# Fitting a helical minibinder to a KfrA domain

A leucine flanked by two prolines marks this site on a KfrA N-terminal DNA-binding domain-containing protein from Colwelliaceae. The site also takes in nearby short helices and a long C-terminal helix.

Target: MTINDEILTAANTLANQGIKPTVARIKTKLAQPVPLPTIISVLKSWQHDPNFIKPHSTINQGSTPKQTDDLTNTISLAITKALTPLQEEISALKKEIQELKNQLNK

Starting binder, 73 residues in three helices: SSLMDHIDVILEAIDYFENGNISKDDFIDVLEDAIDDLEDLVDEYDDEDDIEGKRIAERLIRRLKRFIKRLKS

Modelled complex:
């Protein structure tokens, strides 16, 4: 069976129990680690099928490749100006979440 | 799913978004779903009288909501 079938089985199993199938909950039901973008992609097209419950599968799928579009210098200047506040917000968010994680470990 | 598991998923989603590997819309969806999961955990912690778990989950929920609001603006 495929990793997609394993994700769908986990989602249907959770939904059969009345539990919303979220990425975090699906991830805990998978036998092997799966990249987050793969789980997101499968969930976006998921439709609850109470009878689609498959046994385990082997991991044989690679990570999603990425490709960036070509950018011009004019766009680059505007992007830099807009990205600095977002980069600061992301950095602050990561730091604060890490602090909360550290409190769990005490 | 433990609180730690949810925190690790959120941090992973941030890294994928920061690297351009998931879209803004998909990132927001993951964060909003994480908030729903954390709200369920708050209820579980409340039922168990786990004051520390409840406090941490509630702070995480508030921080994520603030970030999503700024991201959507």
């Amino acid at each position: 069976m495929t990793i997609n079938d394993e994700i769908l089985t986990a989602a249907n199993t959770l939904a059969n129990q009345g539990i919303k199938p979220t990425v975090a909950r699906i991830k805990t039901k998978l036998a092997q680690p799966v990249p987050l973008p793969t789980i997101i992609s499968v969930l976006k097209s998921w439709q609850h099928d109470p009878n689609f419950i498959k046994p385990h599968s082997t991991i044989n799928q690679g990570s999603t490749p990425k490709q960036t579009d070509d950018l011009t210098n004019t766009i680059s200047l505007a992007i830099t100006k807009a990205l600095t506040p977002l980069q600061e917000e992301i950095s602050a968010l990561k730091k604060e979440i890490q602090e909360l994680k550290n409190q769990l470990n005490k | 799913s433990s609180l730690m598991d949810h925190i690790d998923v959120i941090l992973e989603a941030i890294d994928y978004f920061e690297n351009g590997n998931i879209s803004k819309d998909d990132f927001i969806d993951v964060l909003e779903d994480a908030i729903d999961d954390l709200e369920d955990l708050v209820d579980e912690y409340d039922d168990e009288d786990d004051i520390e778990g409840k406090r941490i989950a509630e702070r995480l929920i508030r921080r994520l909501k603030r970030f999503i609001k700024r991201l959507k603006s």

Every structure and binding outcome here comes from computation, with nothing measured. Each mutant is built from and compared with the template, the best design so far. Mutated residues belong to the binder, and their contact partners to the target.

## Around the target's Leu36 and Arg25

Binder Ile14 lies against Leu93 and Lys94, Tyr16 rests on Leu36 and Pro37, and loop residue Asn21 grazes Pro37. What does Ile14Leu + Tyr16Asn + Asn21Ala do?

Prediction: Computed binding is about the same, and the template stays. Leu14 also reaches Ile90, Asn16 only brushes its partners, and Ala21 still grazes Pro37. Gains and losses may cancel.

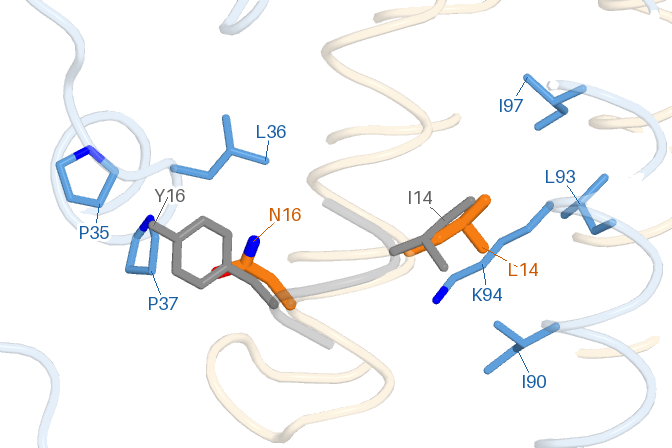
Ile14Leu and Tyr16Asn near target Leu36, Pro37 and Leu93, with old side chains gray, new ones orange and target residues blue. Throughout, dashed lines are the polar contacts of just the one model drawn; the text counts only contacts that most of the models share.

Binder Glu12 forms a salt bridge with Lys27, touches Leu36 and hydrogen-bonds to its backbone. Asp15 pairs with Lys94, and Asp33 with Lys20 beside Thr22. How does Glu12Val + Asp15Ser + Asp33Lys fare?

Prediction: It is a far poorer predicted binder, with no reliable placement on the target. Removing acids that face lysines, and reversing one charge, probably spoils the electrostatic match.

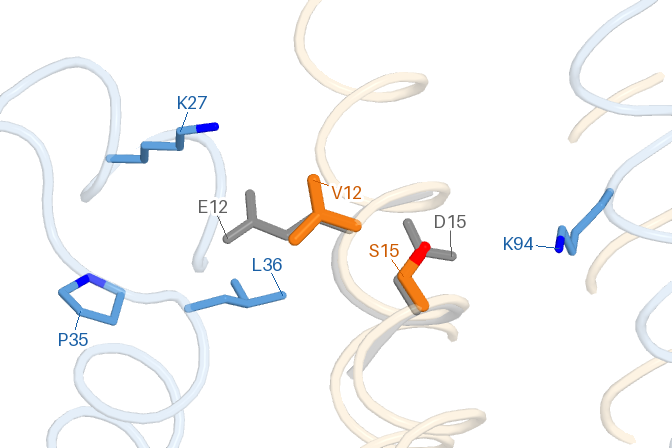
Glu12Val and Asp15Ser with target Lys27, Leu36 and Lys94.

In helix 2, binder Asp37 hydrogen-bonds to Thr22 and pairs with Arg25. What follows from Asp37Glu?

Prediction: This mutation is predicted to strengthen binding and enters the template. Glu37 keeps the same contacts, while binder Val9 gains Lys27 and binder Ile22 gains Leu36. The extra methylene may let the binder settle more comfortably.

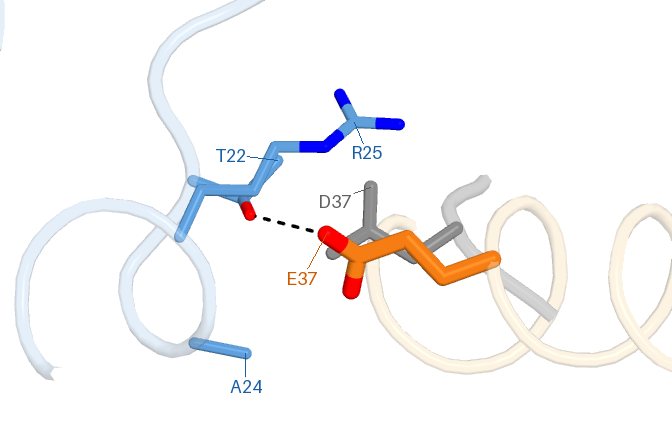
Asp37Glu with target Thr22, Ala24 and Arg25.

In this template, binder Asp5 has no consistent partner, Ile14 touches Leu93 and Lys94, and Asp40 hardly reaches Arg25. What about Asp5Phe + Ile14Leu + Asp40Glu?

Prediction: Predicted binding is stronger, and all three mutations carry forward. Phe5 covers Ala24, Lys27 and Thr28, Leu14 keeps the same partners, and Glu40 forms a salt bridge with Arg25. The added surface and longer acid could both help.

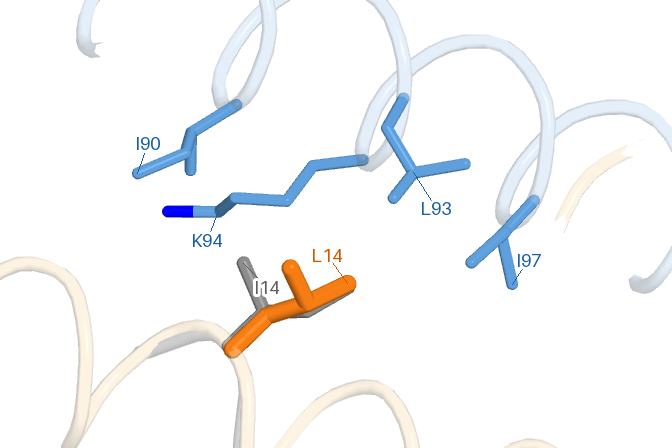
Ile14Leu with target Ile90, Leu93, Lys94 and Ile97.

Binder Glu12 holds Lys27 and Leu36, Leu14 meets Leu93 and Lys94, and Arg63 lies over Leu93 while pairing with Glu96. How does Glu12Leu + Leu14Ile + Arg63Gly compare?

Prediction: The set is predicted to impair binding and is dropped. Leu12 keeps only nonpolar contact with Leu36, Ile14 retains its partners, and Gly63 scarcely touches the target. Lost polar contacts may be responsible, as may glycine's tendency to loosen a helix.

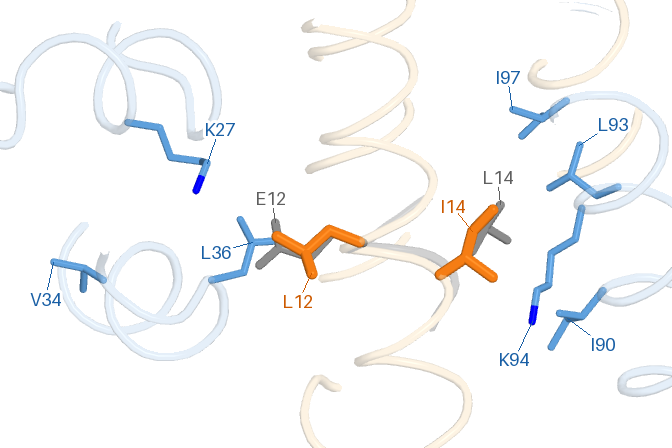
Leu14Ile and Glu12Leu with target Lys27, Leu36, Leu93 and Lys94.

Binder Phe5 covers Ala24, Lys27 and Thr28, while Glu12 pairs with Lys27 and Glu37 with Arg25. What happens with Phe5Leu + Glu12Lys + Glu37Gln?

Prediction: Predicted binding is much weaker. Leu5 touches only Ala24, Lys12 just skims Leu36, and Gln37 hydrogen-bonds to Thr22 and Arg25 without a salt bridge. This basic patch probably disfavors the shift toward positive charge.

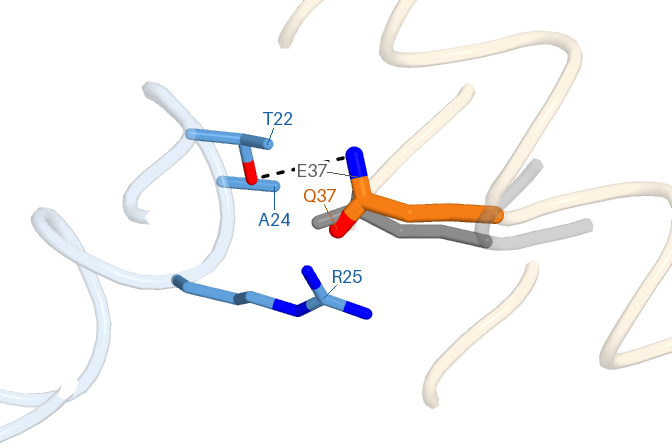
Glu37Gln with target Thr22, Ala24 and Arg25.

## Along the target's long helix

Binder Asp8 forms a salt bridge with Lys101. What is the effect of Asp8Asn?

Prediction: Modelled binding hardly changes, so the template stands. Asn8 hydrogen-bonds to the same lysine, suggesting that a neutral polar group suffices here.

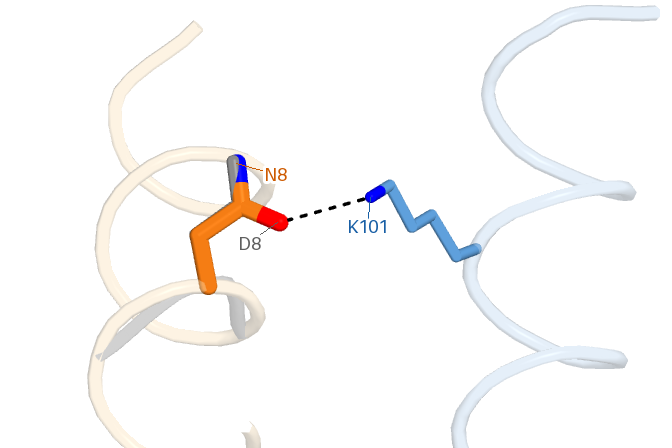
Asp8Asn with target Lys101.

Binder Glu12 engages Lys27 and Leu36. In helix 3, Glu52 grazes Gln103, and Ile56 sits among Leu100, Gln103 and Leu104. Where does Glu12Met + Glu52Arg + Ile56Thr lead?

Prediction: This mutant is a poorer predicted binder. Met12 touches Leu36 but loses the polar links, and Thr56 retains only Leu104. Arg52 gains a hydrogen bond to the Gln103 backbone, which apparently cannot make up for the losses.

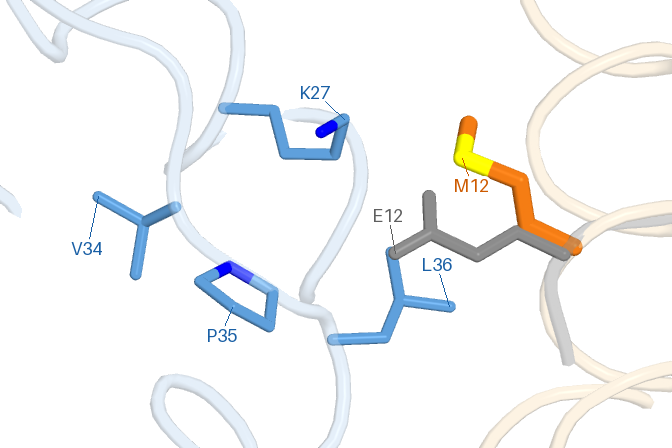
Glu12Met with target Lys27, Pro35 and Leu36.

Binder His6 lightly touches Ala24, Leu64 lightly touches Ile97, and Phe67 nestles against Glu89, Ile90 and Leu93. What comes of His6Tyr + Leu64Gln + Phe67Met?

Prediction: Together they are predicted to weaken binding greatly. Tyr6 rests on Ala24, Gln64 has no lasting partner, and Met67 keeps the ring's neighbors. These contacts hardly explain so large a drop, though polar Gln64 might disturb the binder's own core.

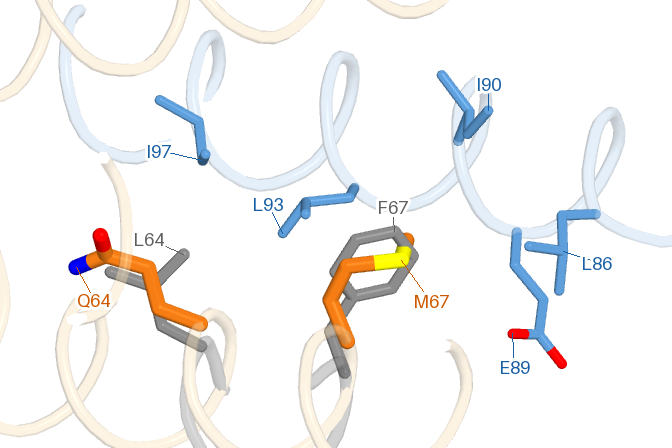
Phe67Met and Leu64Gln with target Glu89, Ile90, Leu93 and Ile97.

Binder Leu60 fits against Ile97 and Leu100. What does Leu60Ala change?

Prediction: Predicted binding holds steady, and the template keeps leucine. Ala60 barely reaches either partner, but binder Ile10 now meets Ile97 and binder Leu64 meets Leu93. Neighbors seem to compensate for the smaller side chain.

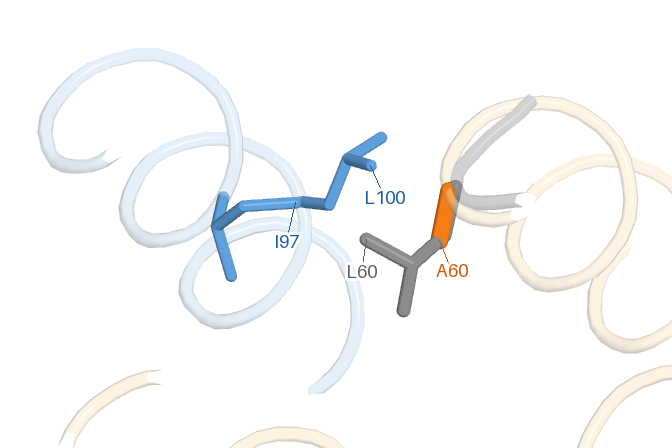
Leu60Ala with target Ile97 and Leu100.

Binder Arg59 leans on Leu100. How does Arg59Ala fare?

Prediction: It is a comparable predicted binder and is not adopted. Ala59 still touches Leu100, so the charged tip probably adds little.

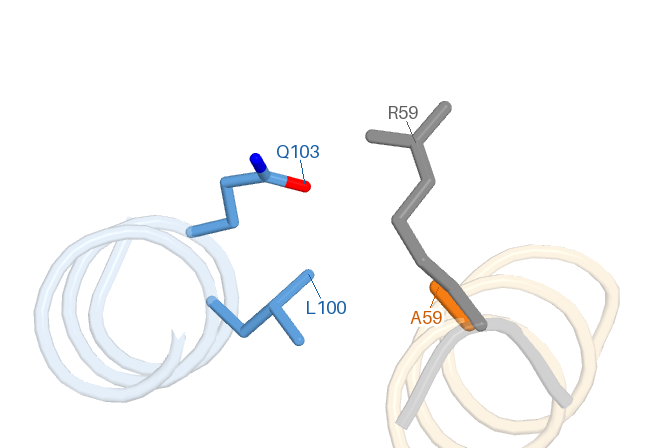
Arg59Ala with target Leu100 and Gln103.

## Across both target surfaces

Binder Phe5 covers Ala24, Lys27 and Thr28, Tyr16 rests on Leu36 and Pro37, and Asp33 pairs with Lys20. What results from Phe5Tyr + Tyr16Val + Asp33His?

Prediction: The combination is predicted to impair binding severely. Tyr5 hydrogen-bonds to the backbone of Ala24 and Thr28 but leaves Lys27, and Val16 keeps only Pro37. His33 trades the Lys20 salt bridge for a hydrogen bond. That lost charge is one plausible cause.

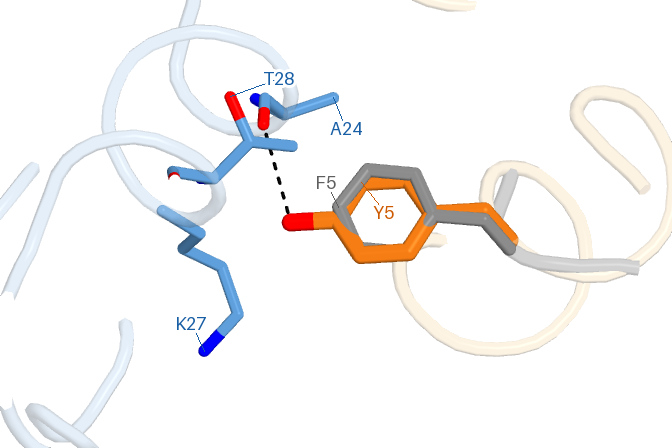
Phe5Tyr with target Ala24, Lys27 and Thr28.

Binder Asp8 pairs with Lys101, Glu52 grazes Gln103, and Leu60 meets Ile97 and Leu100. What about Asp8Pro + Glu52Lys + Leu60Glu?

Prediction: Predicted binding is far weaker. Pro8 and Lys52 make no dependable contact, while Glu60 touches Leu100 and brings its negative charge near Glu96. Since asparagine at 8 and alanine at 60 were tolerated, helix disruption by proline and charge repulsion are likelier causes than lost contacts.

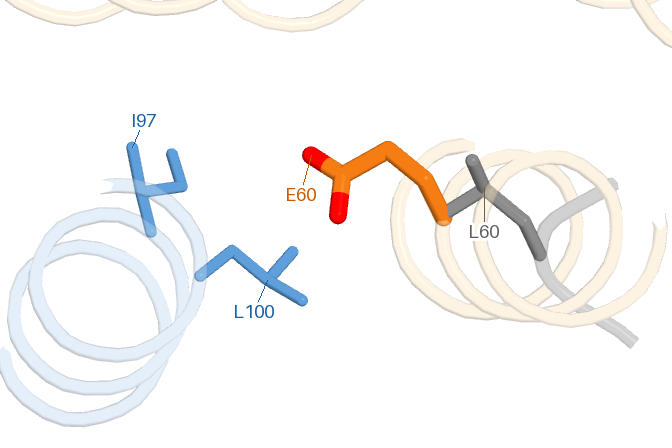
Leu60Glu with target Ile97 and Leu100.

Binder Val9 touches Ala24, Arg55 hydrogen-bonds to Gln103, and Arg59 leans on Leu100. How does Val9Thr + Arg55Lys + Arg59Met compare?

Prediction: These mutations are predicted to weaken binding. Thr9 only skims Val23, Lys27 and Leu36, Lys55 loses Gln103, and Met59 keeps Leu100. Position 59 tolerated alanine, so looser packing at 9 or the lost hydrogen bond seems more likely to matter.

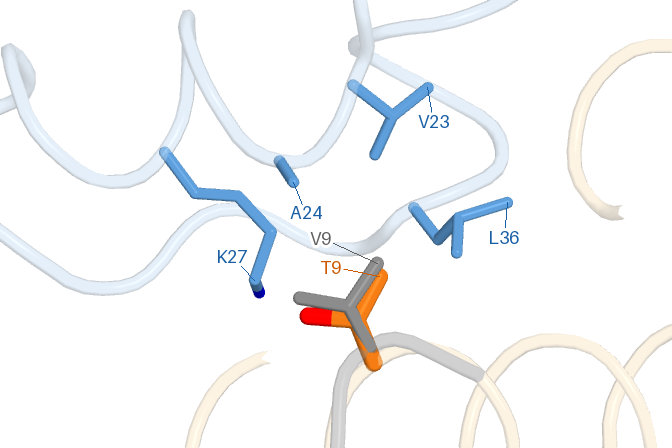
Val9Thr with target Val23, Ala24, Lys27 and Leu36.

Binder Glu12 and Asp33 pair with Lys27 and Lys20, while Phe67 covers Glu89, Ile90 and Leu93. What does Glu12Gln + Asp33His + Phe67Asn do?

Prediction: The result is a much poorer predicted binder. Gln12 retains only its packing against Leu36, His33 hydrogen-bonds to Lys20, and Asn67 keeps only Leu93. Losing salt bridges and nonpolar cover together probably costs both surfaces.

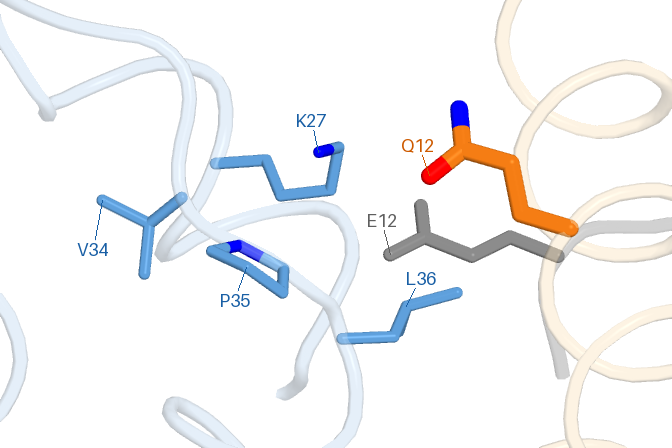
Glu12Gln with target Lys27, Pro35 and Leu36.

## Near the target's Glu96, Lys44 and Ala24

Binder Arg66 forms a salt bridge with Glu96. What happens with Arg66Glu?

Prediction: Computed binding is essentially unchanged, as is the template. Glu66 has no regular partner, so this bridge appears dispensable, perhaps because the side chain can turn toward solvent.

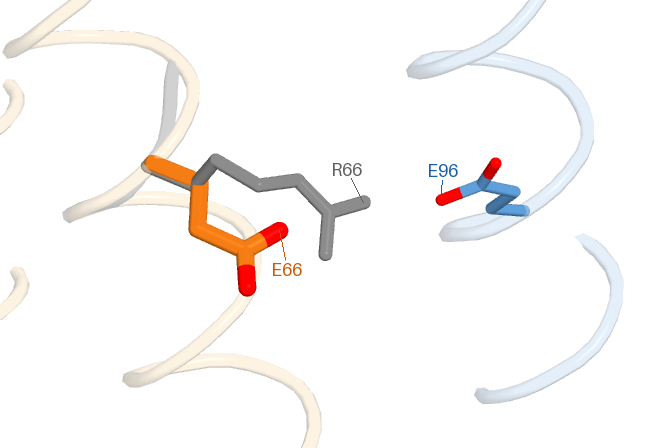
Arg66Glu with target Glu96.

Binder Phe5 covers Ala24, Lys27 and Thr28, Glu58 has no firm contact, and Arg63 touches Leu93 and pairs with Glu96. What follows from Phe5Pro + Glu58Lys + Arg63Ala?

Prediction: Predicted binding stays level, and the template remains. Pro5 and Lys58 lack stable partners, and Ala63 only brushes Leu93 and Glu96. Binder Val9 gains Val23 and binder Ile22 swaps Ile40 for Leu36, but the contacts do not clearly explain this tolerance.

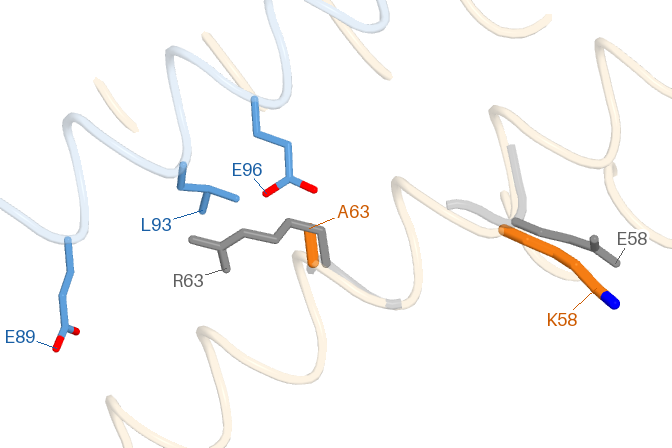
Arg63Ala and Glu58Lys with target Glu89, Leu93 and Glu96.

Binder Asp26 sits against Ile40 and forms a salt bridge with Lys44. What is the effect of Asp26Tyr?

Prediction: This single mutation is predicted to weaken binding sharply. Tyr26 touches both residues and hydrogen-bonds to the Ile40 backbone, but the salt bridge disappears and binder Ile22 leaves Pro37. The spot probably needs negative charge, a small side chain, or both.

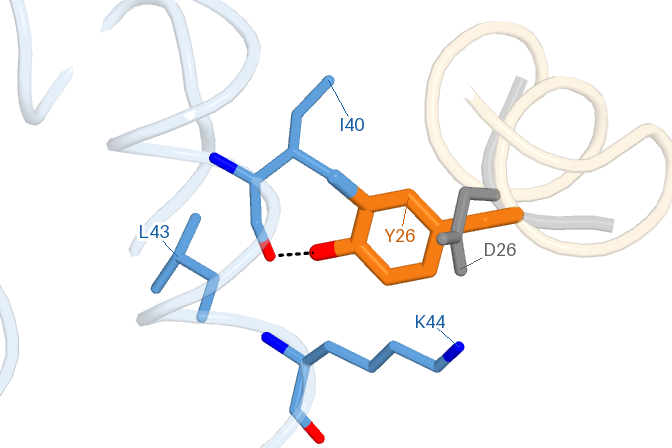
Asp26Tyr with target Ile40, Leu43 and Lys44.

Binder Phe5 covers Ala24, Lys27 and Thr28, Val9 touches Ala24, and Lys69 has no consistent partner. How does Phe5Tyr + Val9Phe + Lys69Arg fare?

Prediction: The mutant is predicted to improve binding and becomes the template. Phe9 spans Val23, Ala24, Lys27 and Leu36, Tyr5 hydrogen-bonds to the Ala24 backbone, and Arg69 remains unengaged. Binder Glu12 loses its backbone hydrogen bond but keeps Lys27. Phe9's broad nonpolar contact is a plausible contributor, though it was never tested alone.

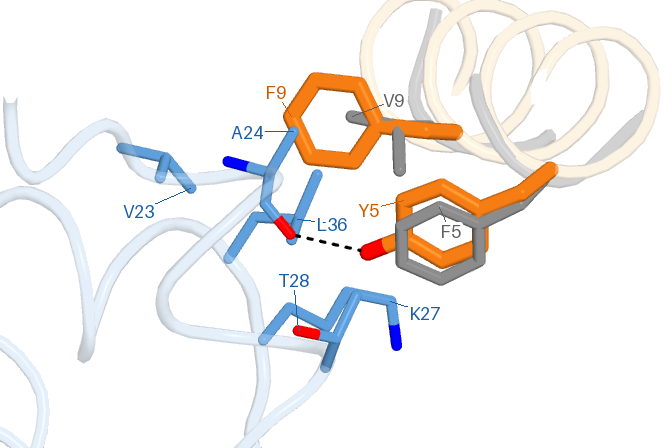
Val9Phe and Phe5Tyr with target Val23, Ala24, Lys27, Thr28 and Leu36.

## The whole interface

That last mutant is the best overall, a far better predicted binder than the start, with a confidently modelled interface. It carries Asp5Tyr + Val9Phe + Ile14Leu + Asp37Glu + Asp40Glu + Lys69Arg.

Final binder: SSLMYHIDFILEALDYFENGNISKDDFIDVLEDAIDELEELVDEYDDEDDIEGKRIAERLIRRLKRFIRRLKS

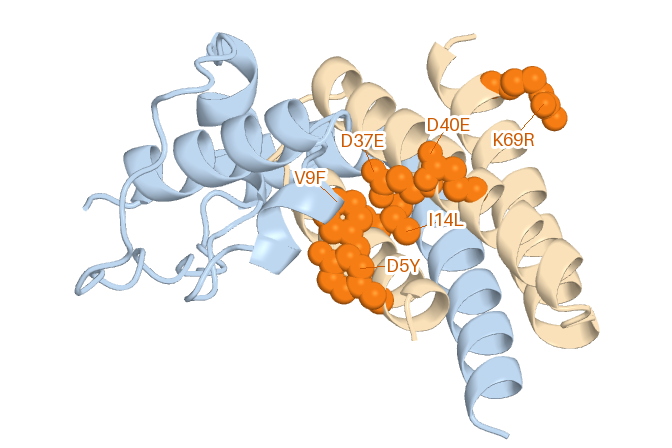
The final complex, with the target pale blue, the binder pale orange and side chains that differ from the start as orange spheres.

The predictions favor acids facing the target's basic residues: binder Asp26 at Lys44, Glu12 at Lys27, Asp33 at Lys20, and glutamates at 37 and 40 by Thr22 and Arg25. Single mutations support the choices at 26 and 37. Every mutant replacing Glu12 or Asp33 has weaker predicted binding, though each carries other changes.

They also favor aromatic rings at binder positions 5 and 9, over the target's Ala24 and toward Leu36, although the ring at 5 appears optional. Along the target's stripe from Ile90 to Leu104, the favored design keeps nonpolar residues, including binder Leu14, Ile56, Leu64 and Phe67. Binder position 8 accepts a neutral amide, 59 and 60 accept alanine, and 66 accepts reversed charge.

The predictions argue against a bulky neutral ring at binder position 26. Less directly, they disfavor positive charge at 12 or 33, an acid at 60, proline at 8, and polar replacements at 9, 56, 64 or 67.